Editing a minibinder against a bacterial tyrosyl-tRNA synthetase

Target, from a Pseudomonadota tyrosyl-tRNA synthetase: MYRFLKFFTFMSIEEINALEEEDKNSGQAPRAQRVLAEQVTRLVHGEEGLTAAKRITDSLFSGAIADLTQADLEQLAQDGMPTIELEKGNDLQQALVNAELVPSRGQARTMIGSNAVSINGEKQDNPEYVFEEKDFLFGHYSILRRGKKHYCLVIWK

Starting binder, 63 residues in three helices: MSERDKKAIEILELLVKDLEKNGNPDDTRYAKRNLRRIKRKVESGEIEITAAGFYFMAMPILS

Predicted complex (target, then binder):
Amino acid sequence: MYRFLKFFTFMSIEEINALEEEDKNSGQAPRAQRVLAEQVTRLVHGEEGLTAAKRITDSLFSGAIADLTQADLEQLAQDGMPTIELEKGNDLQQALVNAELVPSRGQARTMIGSNAVSINGEKQDNPEYVFEEKDFLFGHYSILRRGKKHYCLVIWK
Amino acid sequence: MSERDKKAIEILELLVKDLEKNGNPDDTRYAKRNLRRIKRKVESGEIEITAAGFYFMAMPILS
């Protein structure tokens, strides 16, 4: 990891060694991982690429799904998050199982009832919920979240 | 597969290994699934790794 900072950044050896010591002593998630992700993204795709990536990610984390464009969703389908295809008419339990966000319909029911599931940034607590037209972003997509950070994009056919 | 994509994948694999060691199994399973999906597509030449894909894949590990 830290040798890649040397390859992909202009950080000095002293700065990298200091970061490594901080990460080793902190007991928290290493800052080197975020620094590396940002630096490699900036290096490979430029500052504009990084800015766009952070915009999409912030919208997902905040639940501001309405700010995402169709191009953003297509980008996420390509390499941003796992995707599944479903026929319209399916229920939320089956979507969660197919998305591998839960292992069974029984566990889907529990997660939905405990308010741990969101559709397009809005929690859904009805275990019998069936997707409706309002859930189809641009007629074609829904974003499922289980917990804080497990996403799957549904592509509706 | 480009040298840029190879290096990006190596970085992501290191991040996932760190998550496996220091994180919970549920997060690790999600990250491994997503990385495997991306690697398959890149190795076949279907896609190249974008800024958004790389950053979004790394962020669950950081938070």

The site combined a largely nonpolar helical surface with more polar edges. The binder's first helix lay against target Phe8, Val40 and Val44, and its third against target Val40, Leu60, Phe61 and Met81. Its second helix followed the target's Gln78 to Pro82 stretch and formed salt bridges with target Arg146 and Lys149. All structures and binding changes here were computed, and only experiments could confirm them.

The first candidate put valine in place of Ile47, a binder loop residue resting on target Gln78. Computed binding held level, and the starting design stayed. Valine kept that contact, suggesting that isoleucine's extra carbon added little.

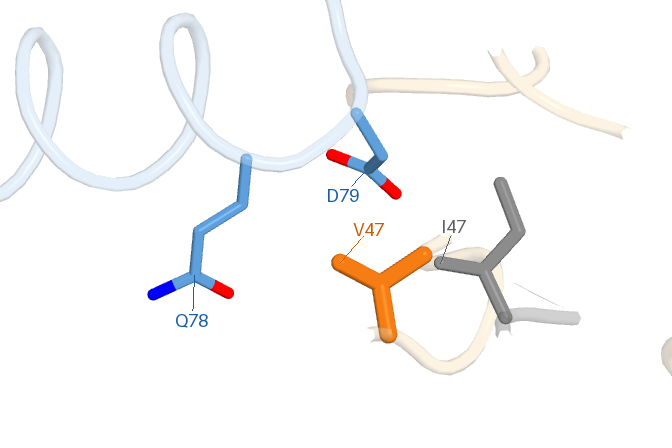
Valine (orange, new) in place of binder Ile47 (gray, old), with target Gln78 and Asp79 in blue. Here and below, any dashes link polar atoms that lie close in one sampled model; some don't hold up in repeat predictions, and the text doesn't count them.

Next came phenylalanine in place of Leu15, which sat in the binder's first helix without a steady target contact. The result was a predicted gain, making this the best design so far. The ring lay among target Phe4, Phe8, Leu36 and Val40. The helix may have settled better on this nonpolar patch, through either the ring's arrival or leucine's removal.

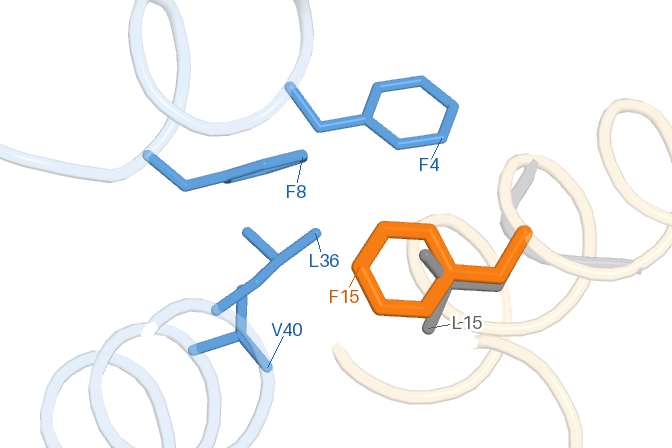
Phenylalanine in place of binder Leu15 near target Phe4, Phe8, Leu36 and Val40, with the old binder laid onto the new pose.

Asparagine in place of Ala52 changed a third-helix residue that touched target Ala53 and Gln75. Computed binding went down, and alanine stayed. Asparagine hydrogen-bonded to target Thr57 and Asp79, but binder Tyr30 and Arg33 lost contacts. Fitting in a larger polar group probably shifted the second helix.

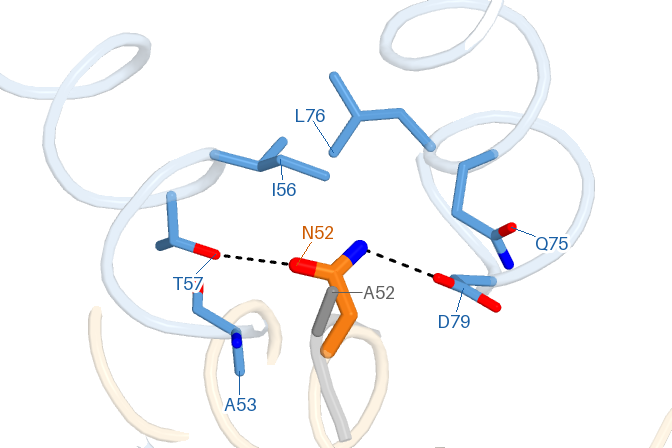
Asparagine in place of binder Ala52, with target Ala53, Thr57, Gln75 and Asp79.

One candidate combined tyrosine in place of Phe56 with lysine in place of Met57, both in the third helix. The phenylalanine had nestled among target Leu60, Phe61, Gly80, Met81 and Tyr151, while the methionine grazed target Asp79 and Gly80. The predicted loss was large, and both edits were dropped. No reliable pose emerged. Burying a hydroxyl in a nonpolar pocket may have been costly, but the lysine could also have been responsible.

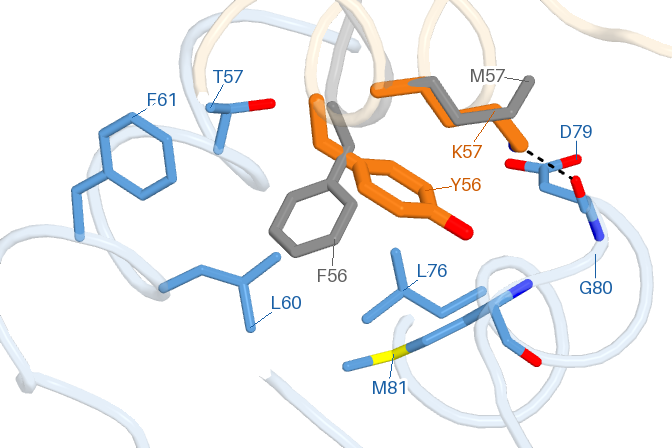
Tyrosine and lysine in place of binder Phe56 and Met57, near target Leu60, Phe61, Asp79 and Met81.

Alanine in place of Phe15 removed the binder ring lying on target Phe4, Phe8, Leu36 and Val40. Predicted binding hardly moved, and the best design so far kept phenylalanine. Alanine only brushed target Met1 and Gln33, while binder Lys7, Ile11 and Leu14 found new contacts. These neighbors may have compensated, so the ring's packing alone did not explain the earlier gain.

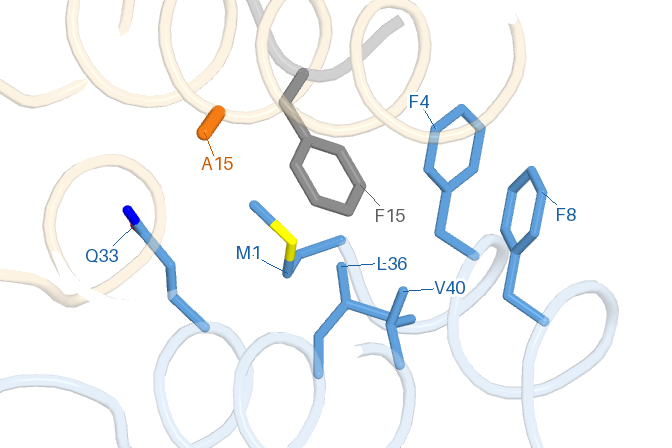
Alanine in place of binder Phe15, with target Met1, Phe4, Phe8 and Gln33.

In the second helix, phenylalanine went in place of Tyr30, which touched target Pro82, His150 and Tyr151 and hydrogen-bonded to the Tyr151 backbone. This brought a predicted loss and was discarded. The ring still met target Pro82 and His150 but lost Tyr151, suggesting that the hydroxyl had anchored it.

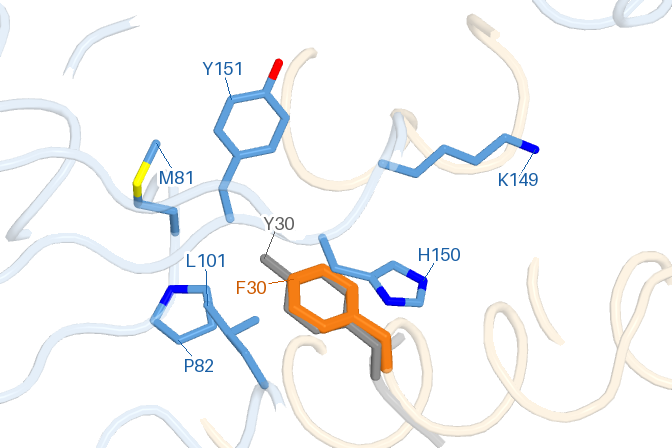
Phenylalanine in place of binder Tyr30, beside target Pro82, His150 and Tyr151.

Valine in place of second-helix Ile38 came with serine in place of Thr50 in the following loop. Both old residues touched target Asp79; threonine also hydrogen-bonded to it and leaned on target Gln75. Computed binding went up, and both edits were carried forward. Valine still met Asp79, while serine kept the hydrogen bonds and added one to Gln75. Smaller side chains may have fitted this polar edge better, though neither edit could be credited alone.

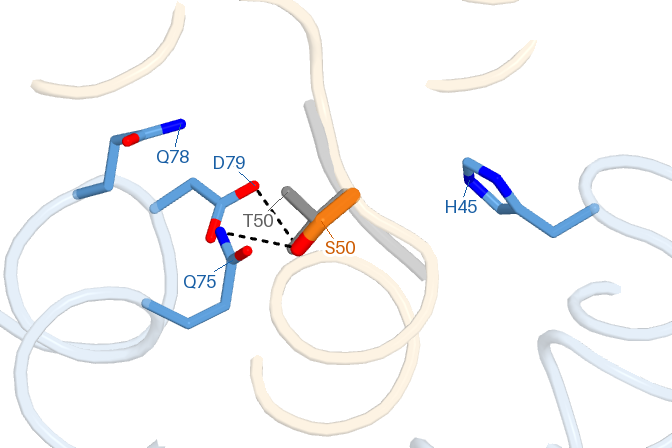
Serine in place of binder Thr50, near target Gln75 and Asp79.

The next edit was threonine in place of Pro60, a third-helix residue against target Lys149. A large predicted gain made this the best design so far. Threonine kept that contact and reached target Phe61, and binder Met59 now met target Thr57. Proline lacks the backbone hydrogen that helices use for bonding, so removing it plausibly let this turn sit better.

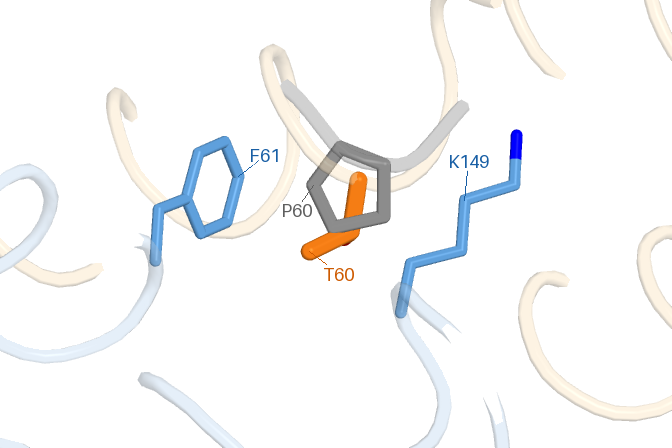
Threonine in place of binder Pro60, with target Phe61 and Lys149.

Isoleucine in place of Thr60 was paired with glutamine in place of Ser63, at the binder's tip. Threonine had touched target Phe61 and Lys149, and serine had made only glancing contacts. Computed binding was much the same, so neither was kept. Isoleucine added target Tyr151 and glutamine skimmed Lys149; threonine's hydroxyl seemed dispensable.

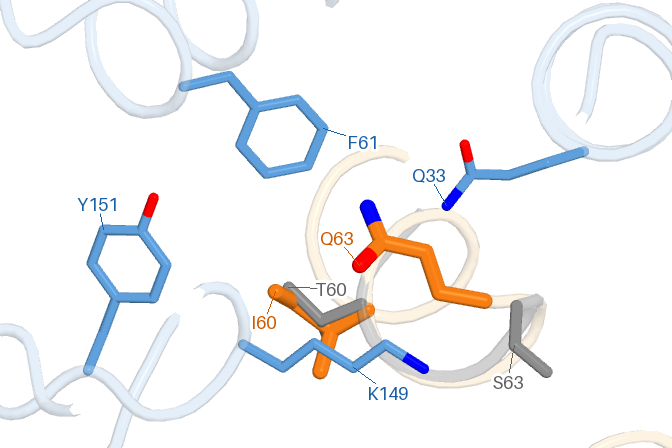
Isoleucine and glutamine in place of binder Thr60 and Ser63, near target Phe61, Lys149 and Tyr151.

Isoleucine in place of Lys41 replaced a second-helix side chain hydrogen-bonded to the backbone of target Ala77 and Gln78. There was no clear predicted change, and lysine remained. Isoleucine scarcely reached Gln78. The lost bonds were perhaps worth little because water could satisfy the same groups.

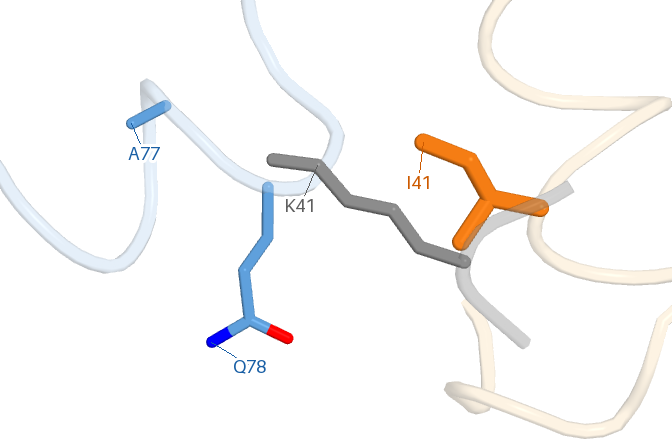
Isoleucine in place of binder Lys41, beside target Ala77 and Gln78.

Another candidate had valine in place of Ile49, in the binder's loop, and tryptophan in place of third-helix Gly53. The isoleucine had lightly touched target His45 and Asp79, and the glycine target Asp79 and Gly80. Computed binding fell, and the pair was set aside. Valine still grazed His45, while tryptophan pressed on Asp79 and Gly80, and binder Tyr30 and Arg33 lost contacts. The bulky ring may have displaced the second helix, although its effect was not isolated.

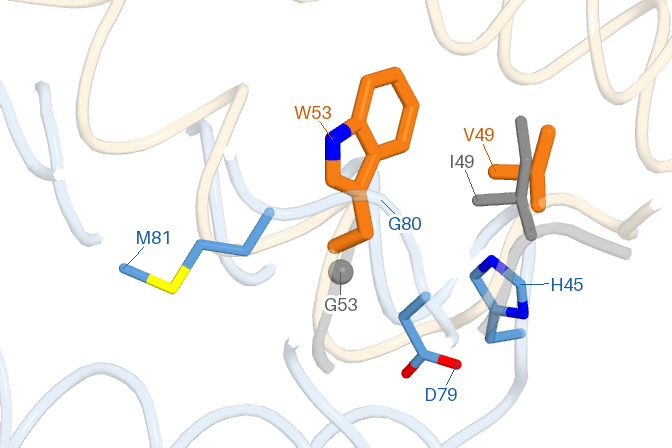
Tryptophan and valine in place of binder Gly53 and Ile49, with target His45, Asp79 and Gly80.

Lysine in place of first-helix Ala8 accompanied phenylalanine in place of third-helix Tyr55. The alanine had just reached target Val44; the tyrosine had hydrogen-bonded to target Arg34 and covered a patch including target Ala37, Leu50 and Thr57. Predicted binding stayed about level, and neither edit was adopted. Lysine hydrogen-bonded to target His45, and phenylalanine kept most of the packing without the Arg34 bond. The effects were either small or offsetting.

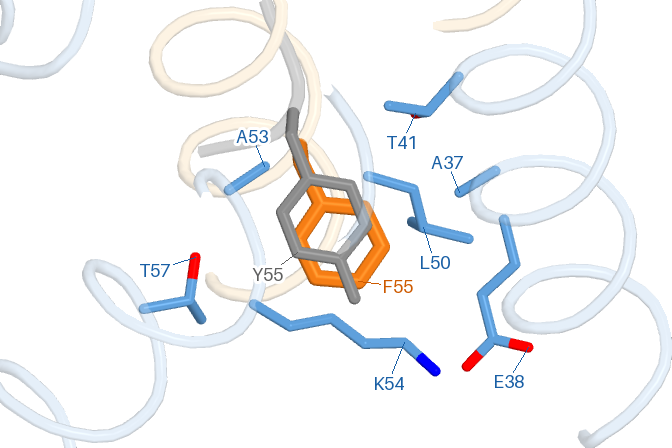
Phenylalanine in place of binder Tyr55, among target Ala37, Glu38, Leu50 and Thr57.

Arginine in place of Lys41 was then tried with lysine in place of Phe54. Binder Lys41 had bonded to the backbone of target Ala77 and Gln78, and the third-helix ring had covered target Val40, Thr41, Val44 and His45. Computed binding went down sharply, and both edits were rejected. Arginine kept the Gln78 bond. The new lysine hydrogen-bonded to His45 but lost Val40 and Thr41, and a charge on that largely nonpolar patch seemed the likelier cause.

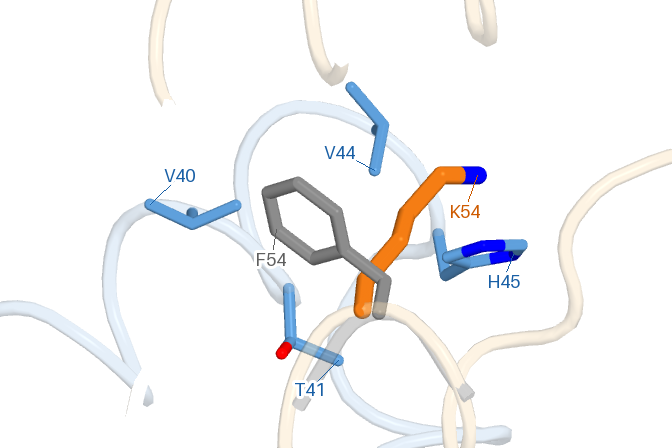
Lysine in place of binder Phe54, with target Val40, Thr41, Val44 and His45.

Methionine in place of Ile47 came with tryptophan in place of Phe56. The binder's isoleucine had rested on target Gln78, and its phenylalanine had filled the pocket around target Leu60, Phe61 and Met81. A predicted loss left the best design so far unchanged. Methionine moved to target Asp79, while tryptophan gained target Pro82 but lost target Thr57, Leu60 and Phe61. The larger ring probably fitted poorly, though methionine may have contributed.

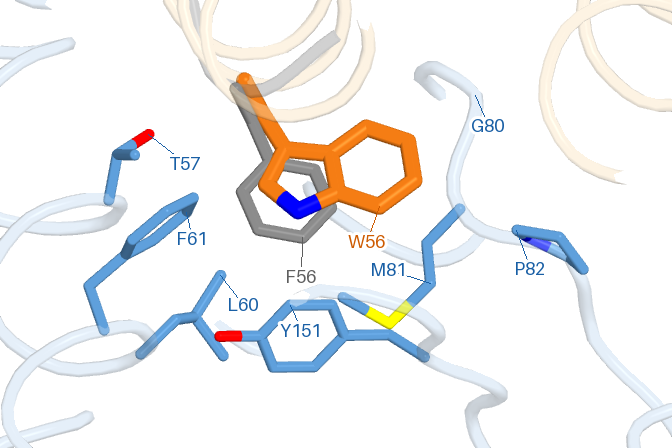
Tryptophan in place of binder Phe56, near target Leu60, Phe61, Met81 and Pro82.

Glutamate in place of Met59 changed a third-helix residue touching target Gln33, Arg34, Ala37, Thr57 and Phe61. The prediction was essentially a tie, and methionine stayed. Glutamate hydrogen-bonded to Gln33, formed a salt bridge with Arg34 and kept the other packing, perhaps just repaying the cost of taking a charge out of water.

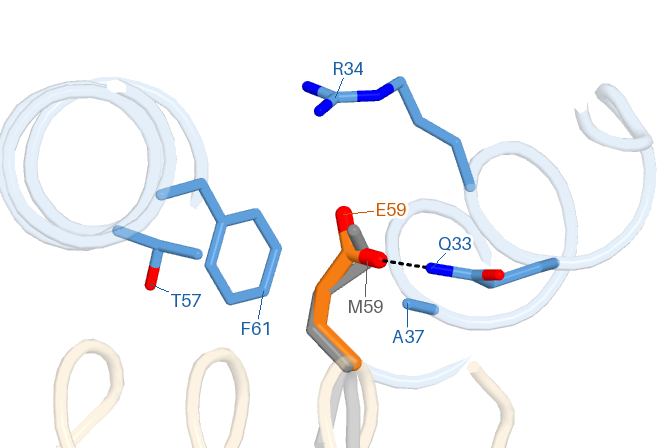
Glutamate in place of binder Met59, with target Gln33, Arg34 and Phe61.

Arginine in place of Lys41 returned alone, at the binder position bonded to the backbone of target Ala77 and Gln78. Computed binding held steady, so lysine was retained. Arginine made the same bonds. This pointed to the replacement of binder Phe54 as the source of that pair's large predicted loss.

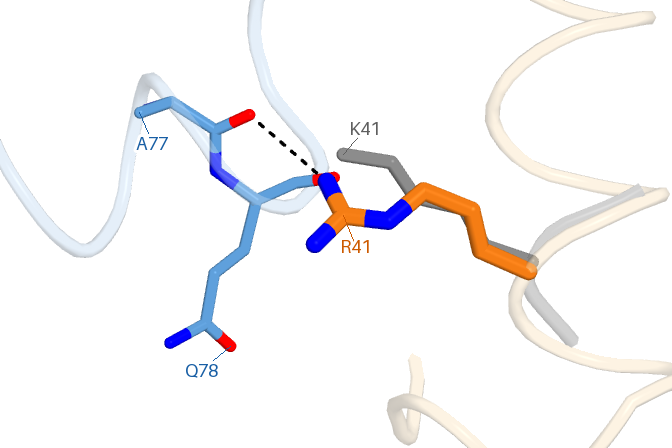
Arginine in place of binder Lys41, beside target Ala77 and Gln78.

Tryptophan in place of Thr60 enlarged the binder residue against target Phe61 and Lys149. Neither a gain nor a loss was predicted, and threonine stayed. Tryptophan lay along target Lys149, His150 and Tyr151 and hydrogen-bonded to Lys149. With such different side chains faring alike, the earlier gain here most likely came from removing proline.

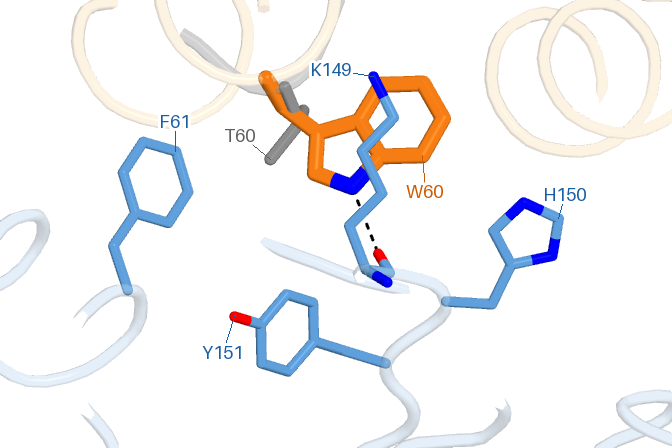
Tryptophan in place of binder Thr60, near target Phe61, Lys149, His150 and Tyr151.

Asparagine in place of Tyr55 took away the binder ring that bonded to target Arg34 and spread over target Ala37, Leu50 and their neighbors. Computed binding changed little, and tyrosine was kept. Asparagine covered less surface but hydrogen-bonded to target Thr41 and Thr57, which may have made up the difference.

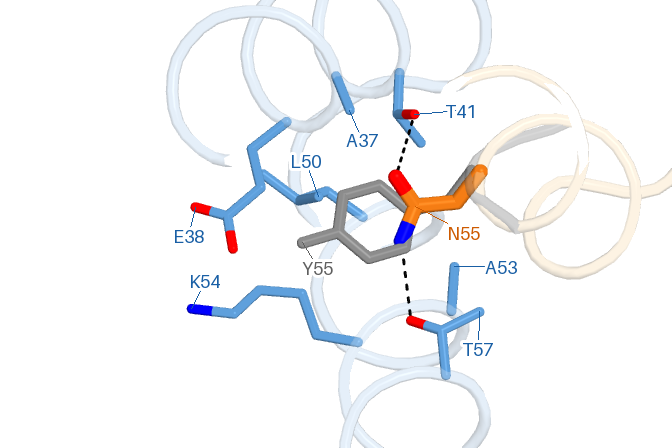
Asparagine in place of binder Tyr55, among target Ala37, Thr41, Leu50 and Thr57.

Histidine in place of Glu48 altered a binder loop residue in faint contact with target Asp79. Predicted binding was about the same, and the edit was not kept. Histidine made similarly slight contact, so this position probably mattered little.

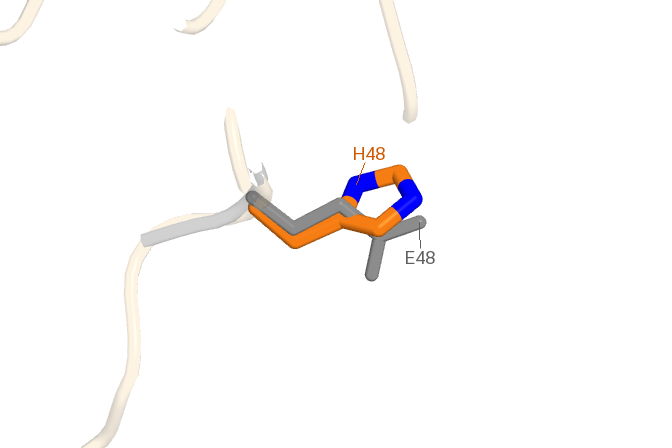
Histidine in place of binder Glu48, with no target residue close enough to draw.

The best design overall carried phenylalanine in place of Leu15, valine in place of Ile38, serine in place of Thr50 and threonine in place of Pro60. It showed a large predicted gain over the start, with a confidently modelled interface.

Its sequence: MSERDKKAIEILELFVKDLEKNGNPDDTRYAKRNLRRVKRKVESGEIEISAAGFYFMAMTILS

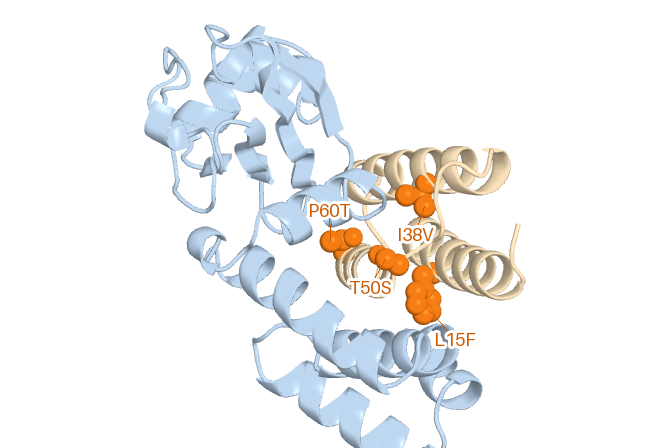
The whole final complex, with the target pale blue, the binder pale orange and side chains that differ from the start as orange spheres.

Against this target, the predictions favored a third helix with phenylalanine at binder position 54, on target Val40 and Val44, and at position 56, between target Leu60, Phe61 and Met81, although position 56 was only changed in paired edits. They favored tyrosine at binder position 30, bonded to the target backbone, and valine and serine together at positions 38 and 50. Phenylalanine or alanine was preferred to leucine at position 15. The salt bridges from binder Asp26 and Asp27 persisted but were never tested.

The predictions disfavored proline at binder position 60, lysine at 54, and larger side chains at 52 and possibly 53. Binder positions 41, 47, 48, 55 and 59 accepted other residues without a predicted gain. New hydrogen bonds alone did not ensure better computed binding, which seemed to depend more on an undistorted third helix with well-fitted nonpolar rings.